The starting design is a nanobody that sits against helices and a loop of an Entamoeba Myb-like domain-containing protein.

Target: MSAFTKWTTSELLVLFEAIQYCQRTNQDDWEYVSDLVKRTMSETGMTMNEKYNKYGCASQYNEFEIQYRELATDKSIVDFAVNFLREKRVAELEKEIREREAHINELKSHLA

Starting binder: QGQLVESGGGLVQPGGSLRLSCADAGDPIIFRLMAWYRQAPGKERELVARISSLGTLTYADFVKGRFTISRDNAKSTLYLQMNSLKPEDTAMYYCARSKRSSSTDESNLYWGQGTRVTVSA

Folding the sequences together gives this model.
Amino acid sequence: MSAFTKWTTSELLVLFEAIQYCQRTNQDDWEYVSDLVKRTMSETGMTMNEKYNKYGCASQYNEFEIQYRELATDKSIVDFAVNFLREKRVAELEKEIREREAHINELKSHLA
Amino acid sequence: QGQLVESGGGLVQPGGSLRLSCADAGDPIIFRLMAWYRQAPGKERELVARISSLGTLTYADFVKGRFTISRDNAKSTLYLQMNSLKPEDTAMYYCARSKRSSSTDESNLYWGQGTRVTVSA
């Protein structure tokens, strides 16, 4: 099936960090961005997915720019995105930690 | 195939505005470096504004905030919004697109036929 699945916060962060790197190193090419994303996913054990090709990468960039262009104001949308997604990911992890701690405490309360 | 068609030029009074459009029937423009150049009579062609495939914007110094380059990837269309026009802006305006999907090679551009902008009272 050809429909792209939704990108997680972690996947979007990888994407925008790859874009930022390519901009800063003057490798301004969606093929290079896609290659970096694919390598990162492979190195972290993620299943390779068609959405990580240059078309999927560019589509996600375009969707983010449309949604957040005005909020980024005169700043680079890519720099804005990296910071925004880092903060979002931290918040997600903090929530997961709190939920796991609550679950552990519930389990401990039943050990008698 | 990938033919650039400019429109939106015309005669306008000083201080006026025009919006130039450049449609590309070829590859999706998100993968290309796109630019506007201009050439006034007796002068060399010069960059006005450029947008890279990853969205990096460059404006010539003479623009001084008066022009804005943008693109609509769904329509494969590049725009140049020109405000506060001056007689010095009178020129043929050309749309340009990189020949390769790589966005860093400005030496290999496809050119449109141009649209004339005349700013006079």

Numbering runs sequentially along each chain, not by an antibody scheme. The binder's CDR1 loop places Ile30 and Phe31 against target Trp30 and Ala58. In CDR2, Ser52 and Ser53 hydrogen-bond to target Asp28, and Leu54 nestles alongside. CDR3's Ser103 also bonds to that aspartate, and framework Asn73 to target Asn62. All structures and binding effects here are computed estimates, not measurements.

## Mutant 1

Problem: How does p.Ser103Gly affect the bound state?

Solution: Its predicted stability is about the same. Glycine loses the hydrogen bond to target Asp28's side chain but still bonds to its backbone, so the hydroxyl appears dispensable. The start remains the working design, which only an improvement replaces.

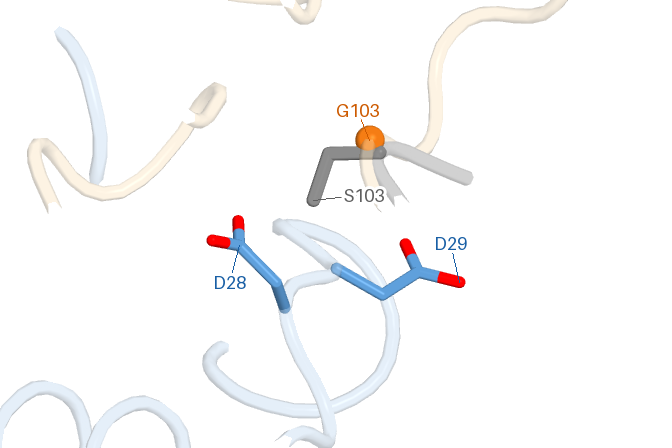
The p.Ser103Gly site, with the old side chain gray, the new residue orange, and target Asp28 and Asp29 blue. These views use one predicted model apiece and draw its polar contacts as dashes; the text counts only contacts that most of the models share.

## Mutant 2

Problem: Is p.Leu54Trp an improvement or a regression?

Solution: A large predicted regression. Leucine packs among target Cys22, Gln23, Asp28, Trp30 and Val33. Tryptophan yields no reliable pose, probably because its double ring overfills that space.

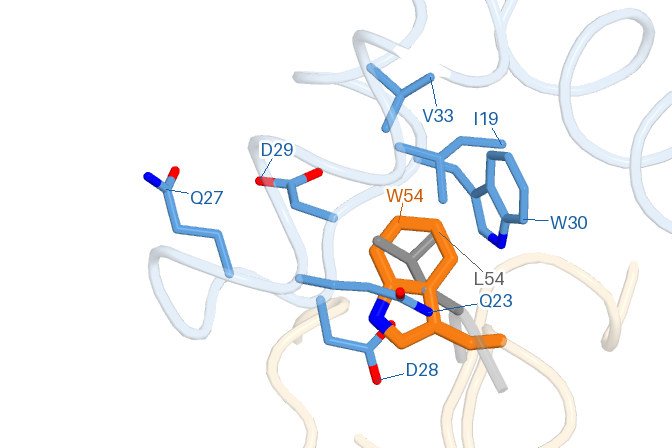
The p.Leu54Trp site with target Gln23, Trp30 and Val33.

## Mutant 3

Problem: Up, down or flat: binding after p.Leu54Phe?

Solution: Sharply down, in the prediction. Even this smaller ring leaves the binder's placement uncertain, suggesting that the site needs leucine's branched shape as well as its hydrophobicity.

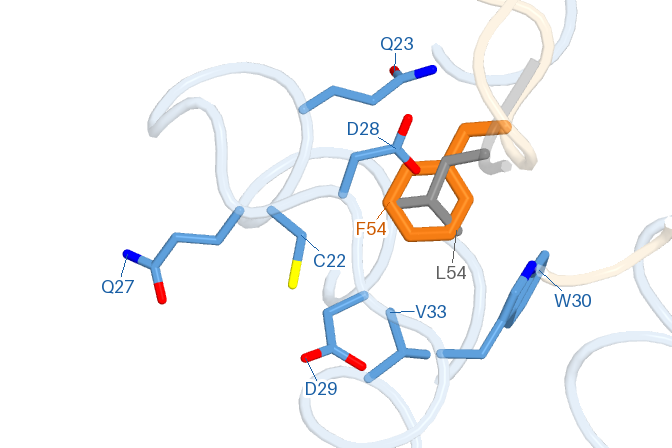
The p.Leu54Phe site with target Cys22, Trp30 and Val33.

## Mutant 4

Problem: If the binder carried p.Ile30Met and p.Leu54Trp, would binding get stronger?

Solution: No, it is expected to weaken greatly, and no dependable pose emerges. Tryptophan alone is already very damaging, so methionine's effect cannot be read.

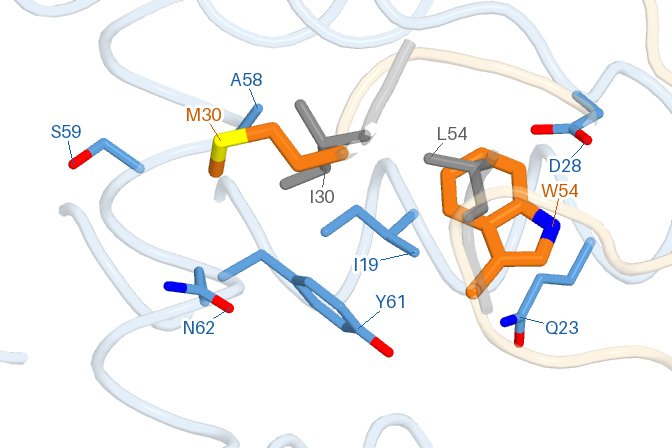
The p.Ile30Met and p.Leu54Trp sites with target Gln23, Asp28 and Ala58.

## Mutant 5

Problem: Does p.Phe31Tyr strengthen binding?

Solution: No, predicted binding weakens. Phenylalanine lies against target Trp30, Lys54, Tyr55 and Ala58. An added hydroxyl may be hard to accommodate there, though the mutant's pose is too uncertain to tell.

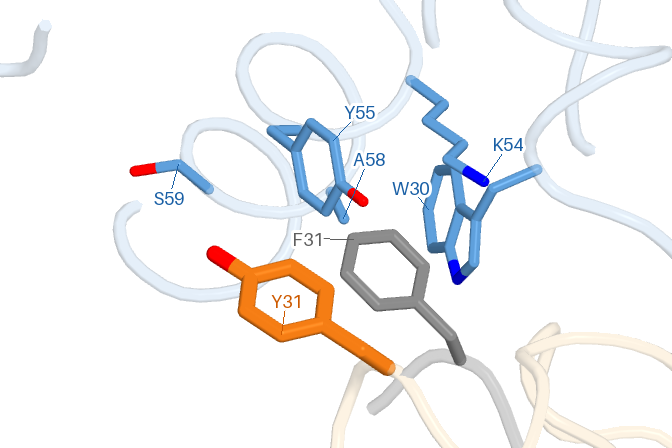
The p.Phe31Tyr site with target Trp30, Lys54 and Tyr55.

## Mutant 6

Problem: What does p.Ile30Ala do to the bound state?

Solution: The modelled complex is destabilised and has no trustworthy pose. Alanine may give up isoleucine's packing against target Ala58, but that explanation is tentative.

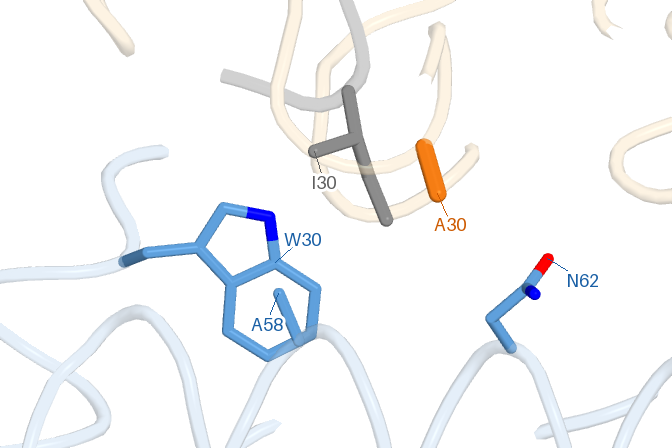
The p.Ile30Ala site with target Trp30, Ala58 and Asn62.

## Mutant 7

Problem: Is p.Ile30Asp with p.Ser53Thr an improvement or a regression?

Solution: Neither; predicted binding is on par, and the working design stays. Aspartate makes no lasting contact, and binder Phe31 and Ser103 lose some of theirs. Threonine bonds to and packs against target Asp28, which might compensate, but the effects cannot be separated.

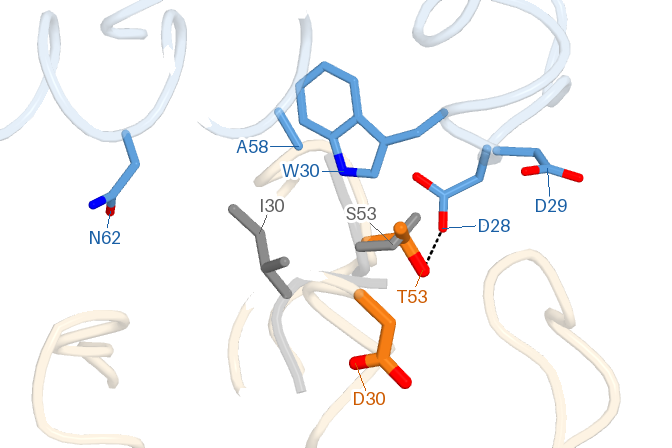
The p.Ile30Asp and p.Ser53Thr sites with target Asp28, Trp30 and Ala58.

## Mutant 8

Problem: Does binding go up, down or stay flat after p.Ile30Leu and p.Ser102Asn?

Solution: Computed binding goes down. Beforehand, the isoleucine touches target Trp30 and Ala58, while the serine only grazes target Asp29. Without a credible new pose, the cause remains open.

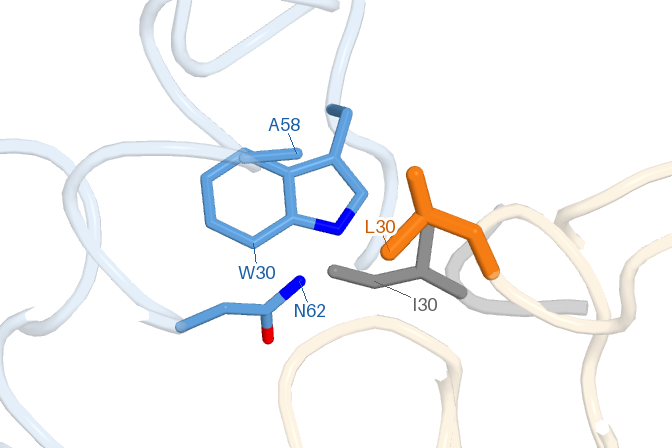
The p.Ile30Leu site with target Trp30, Ala58 and Asn62.

## Mutant 9

Problem: Would a binder carrying p.Ser53Ala and p.Glu106Pro bind more strongly?

Solution: Yes, it is predicted to, and both mutations enter the working design. Alanine bonds through its backbone to target Asp28 and Trp30, although the serine hydroxyl is gone and binder Ser103 lets go of that aspartate. CDR3 position 106 has no stable contact before or after. Proline might stiffen the loop, but neither mutation can be credited alone.

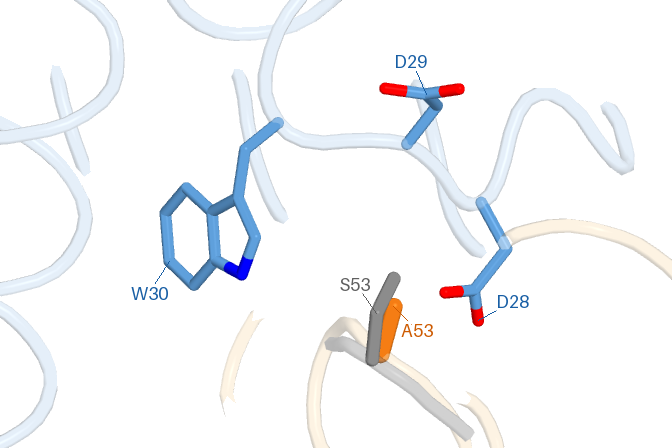
The p.Ser53Ala site with target Asp28, Asp29 and Trp30.

## Mutant 10

Problem: Do p.Arg32Tyr and p.Ser107Ala strengthen binding?

Solution: Yes, modelled binding strengthens, and both are kept. Neither position, in CDR1 and CDR3 respectively, touches the target consistently before or after, so contacts do not explain the gain.

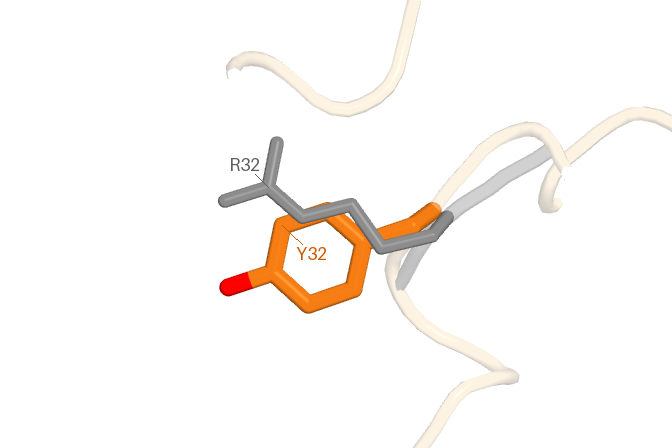
The p.Arg32Tyr site, with no target residue close enough to draw.

## Mutant 11

Problem: How does p.Leu109Phe affect the bound state?

Solution: It is predicted to be stabilised, and the mutation joins the working design. Neither side chain engages the target steadily from this CDR3 position. Better support for the loop is one guess.

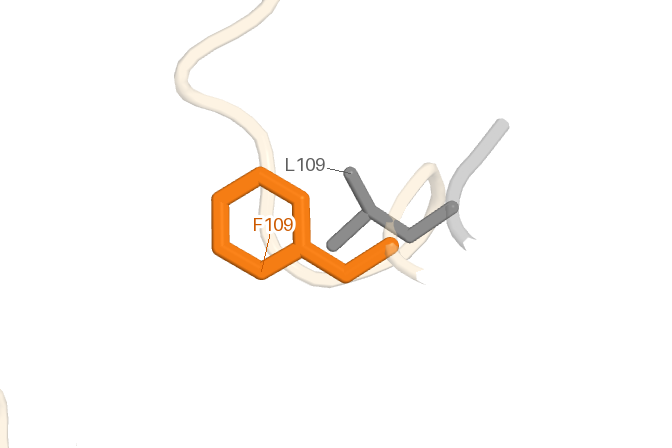
The p.Leu109Phe site, with no target residue close enough to draw.

## Mutant 12

Problem: Is p.Ser52Ile an improvement or a regression?

Solution: A predicted regression. A hydrogen bond to target Asp28 gives way to simple packing. A hydrocarbon is presumably a poorer partner than a hydroxyl for this charged carboxylate.

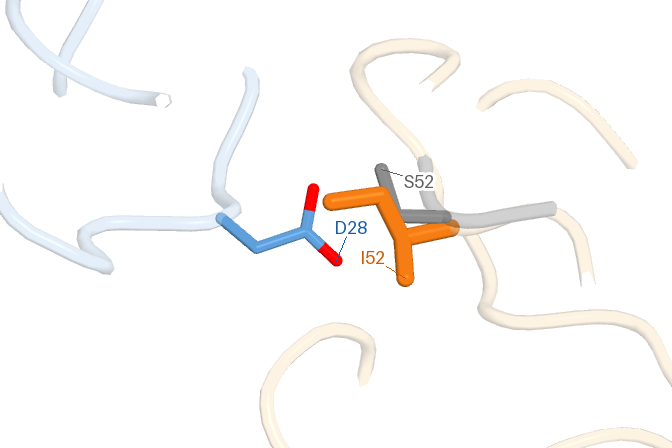
The p.Ser52Ile site with target Asp28.

## Mutant 13

Problem: Up, down or flat: binding after p.Ala53Ser and p.Thr56Asn?

Solution: Down, by prediction. The restored serine still bonds to target Asp28 and Trp30. CDR2's Thr56 hydrogen-bonds to target Gln23, whereas asparagine packs against that residue, bonds to its backbone and reaches Asp28 too. These added contacts leave the loss unexplained.

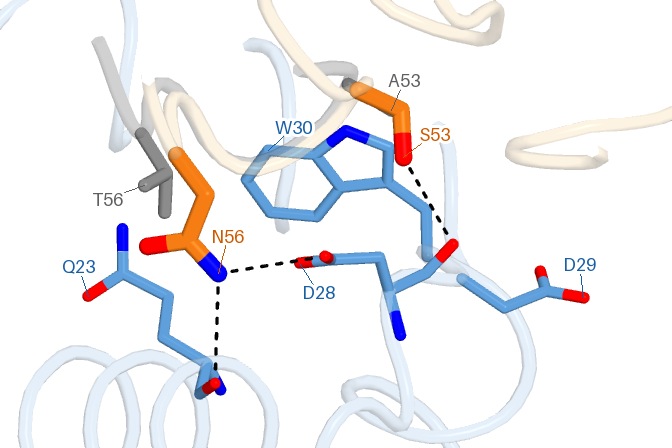
The p.Ala53Ser and p.Thr56Asn sites with target Gln23, Asp28 and Trp30.

## Mutant 14

Problem: If the binder carried p.Gly55Lys and p.Ser101Met, would binding get stronger?

Solution: No, it is expected to become far weaker, with no reliable pose. Binder Gly55 skims target Gln23 and Tyr61, while CDR3's Ser101 hydrogen-bonds to target Asp29. Either long replacement could crowd the interface, and methionine also lacks the hydroxyl.

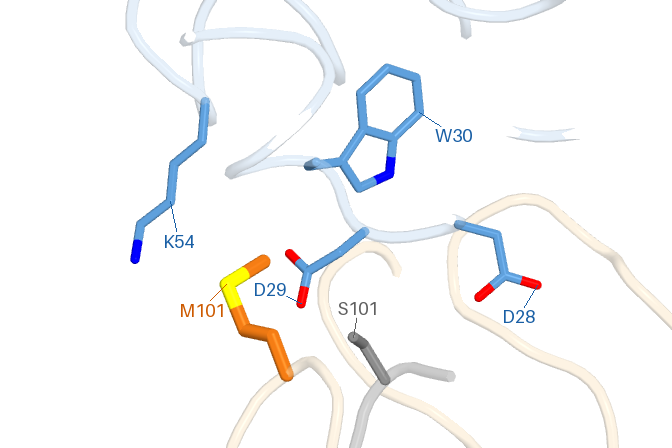
The p.Ser101Met site with target Asp29, Trp30 and Lys54.

## Mutant 15

Problem: Does p.Phe31Tyr strengthen binding in the present working design?

Solution: No, computed binding is much weaker. Tyrosine keeps target Tyr55 and Ala58 but loses Trp30 and Lys54, and binder Ile30 also stops packing against that tryptophan. New contacts from binder Ile30, Thr56 and Ser102 do not compensate. The hydroxyl plausibly shifts the ring out of place.

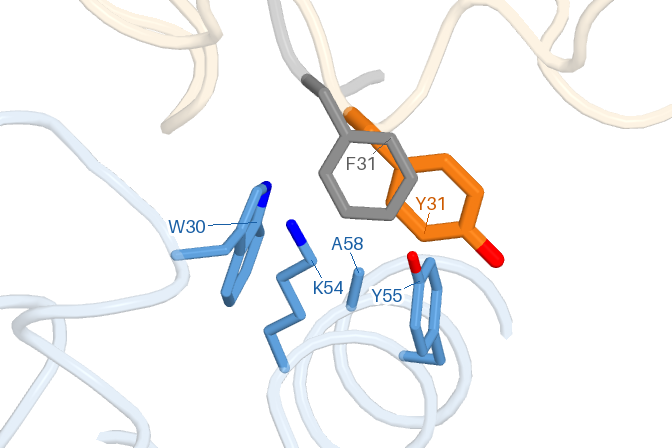
The p.Phe31Tyr site with target Trp30, Lys54, Tyr55 and Ala58.

## Mutant 16

Problem: What do p.Ser52Gly and p.Ser102Asn do to the bound state?

Solution: They are predicted to destabilise it. Target Asp28 loses a hydrogen bond from binder Ser52 and packing from Ser102, though it gains a bond from Thr56. Binder Leu54 sheds some packing, and Asn73 releases target Asn62. Both positions also feature in earlier losses, so either could be responsible.

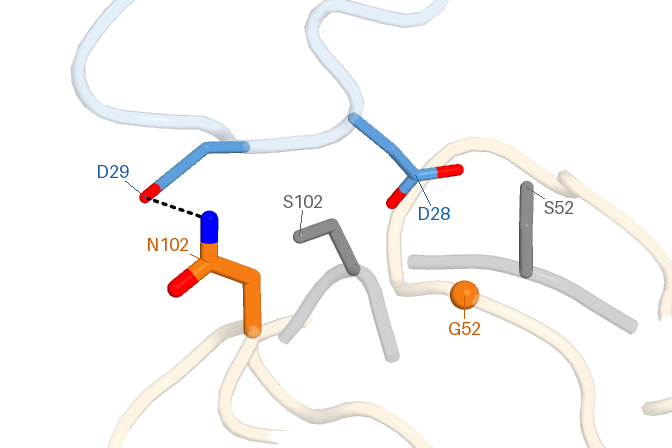
The p.Ser52Gly and p.Ser102Asn sites with target Asp28 and Asp29.

## Mutant 17

Problem: Is p.Phe31Asn with p.Ser101Thr an improvement or a regression?

Solution: A severe predicted regression. Small, polar asparagine hardly reaches the surface that phenylalanine covers, and threonine loses the bond to target Asp29. Binder Ile30 and Ala53 also lose backbone bonds. Missing aromatic packing probably contributes, but it is not isolated here.

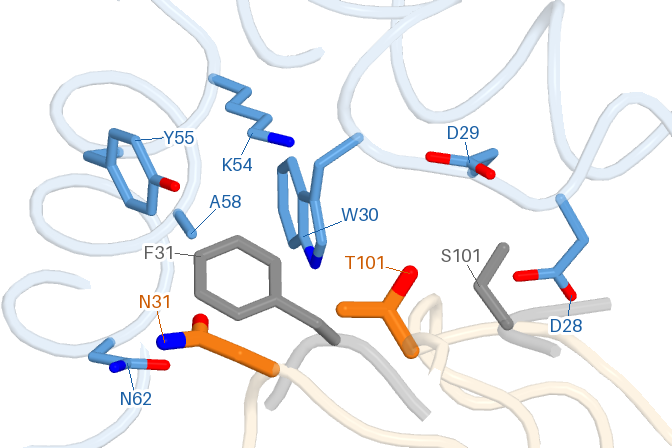
The p.Phe31Asn and p.Ser101Thr sites with target Asp29, Trp30 and Ala58.

## Mutant 18

Problem: Does binding go up, down or stay flat after p.Ile30Leu and p.Ala53Val?

Solution: Modelled binding falls steeply. Leucine loses isoleucine's packing against target Trp30. Valine presses on target Asp28 and Trp30 but loses the backbone bond to the latter, perhaps because its bulk holds the loop away. Either change may matter.

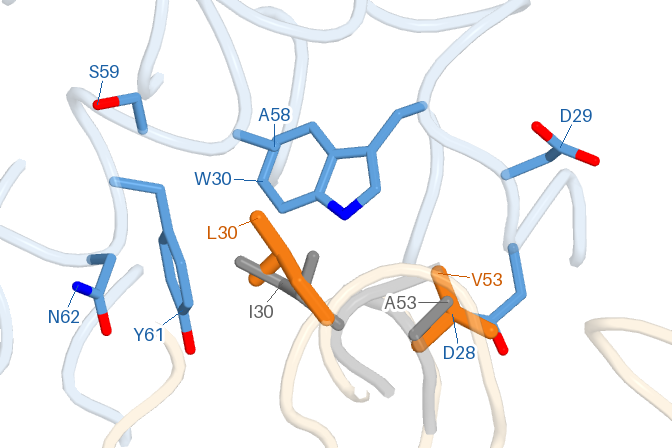
The p.Ile30Leu and p.Ala53Val sites with target Asp28, Trp30 and Ala58.

## Mutant 19

Problem: Would a binder carrying p.Ile30Phe and p.Phe31Ser bind more strongly?

Solution: No, predicted binding is far weaker. The new phenylalanine rests on target Ala58 and Ser59 without holding Trp30, while serine makes only glancing contact. A ring at binder position 30 apparently cannot replace one at 31.

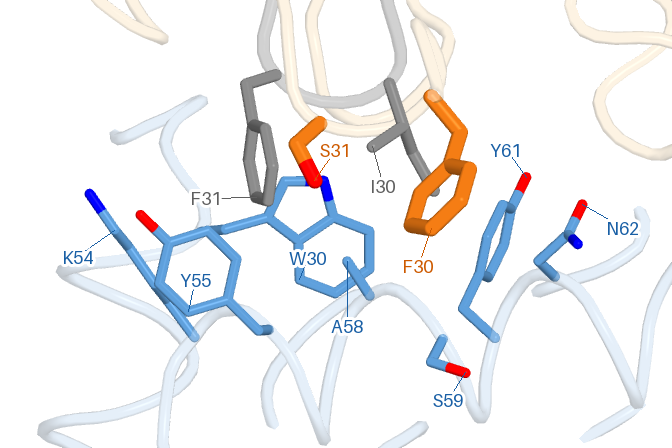
The p.Ile30Phe and p.Phe31Ser sites with target Trp30, Ala58 and Ser59.

## What the target favors

The best design carries p.Arg32Tyr, p.Ser53Ala, p.Glu106Pro, p.Ser107Ala and p.Leu109Phe. Its predicted binding is far better than the start's, with moderate confidence in the interface.

Final binder: QGQLVESGGGLVQPGGSLRLSCADAGDPIIFYLMAWYRQAPGKERELVARISALGTLTYADFVKGRFTISRDNAKSTLYLQMNSLKPEDTAMYYCARSKRSSSTDPANFYWGQGTRVTVSA

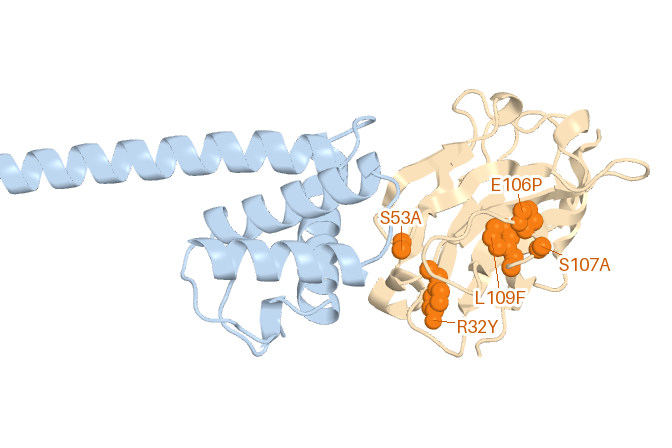
The final complex, with the target pale blue, the binder pale orange and the changed side chains as orange spheres.

The predictions favor a binder that fits closely around target Trp30, using phenylalanine at position 31 and leucine at 54. Isoleucine is the safest choice at binder position 30, although aspartate is tolerated alongside Thr53. Small hydroxyl side chains suit the target's acidic loop, with binder Ser52 bonding to target Asp28 and binder Ser101 to target Asp29. Binder Ala53 supplies backbone bonds, while polar Thr56 and Asn73 hold target Gln23 and Asn62.

They disfavor aromatic rings at binder position 54, tyrosine at 31 and isoleucine at 52. Paired mutations also caution against small polar residues at 31, valine at 53 and long side chains at 55 or 101. Every predicted gain includes a mutation without steady target contact, which argues for preserving the central packing while varying the surrounding loop positions, especially in CDR3.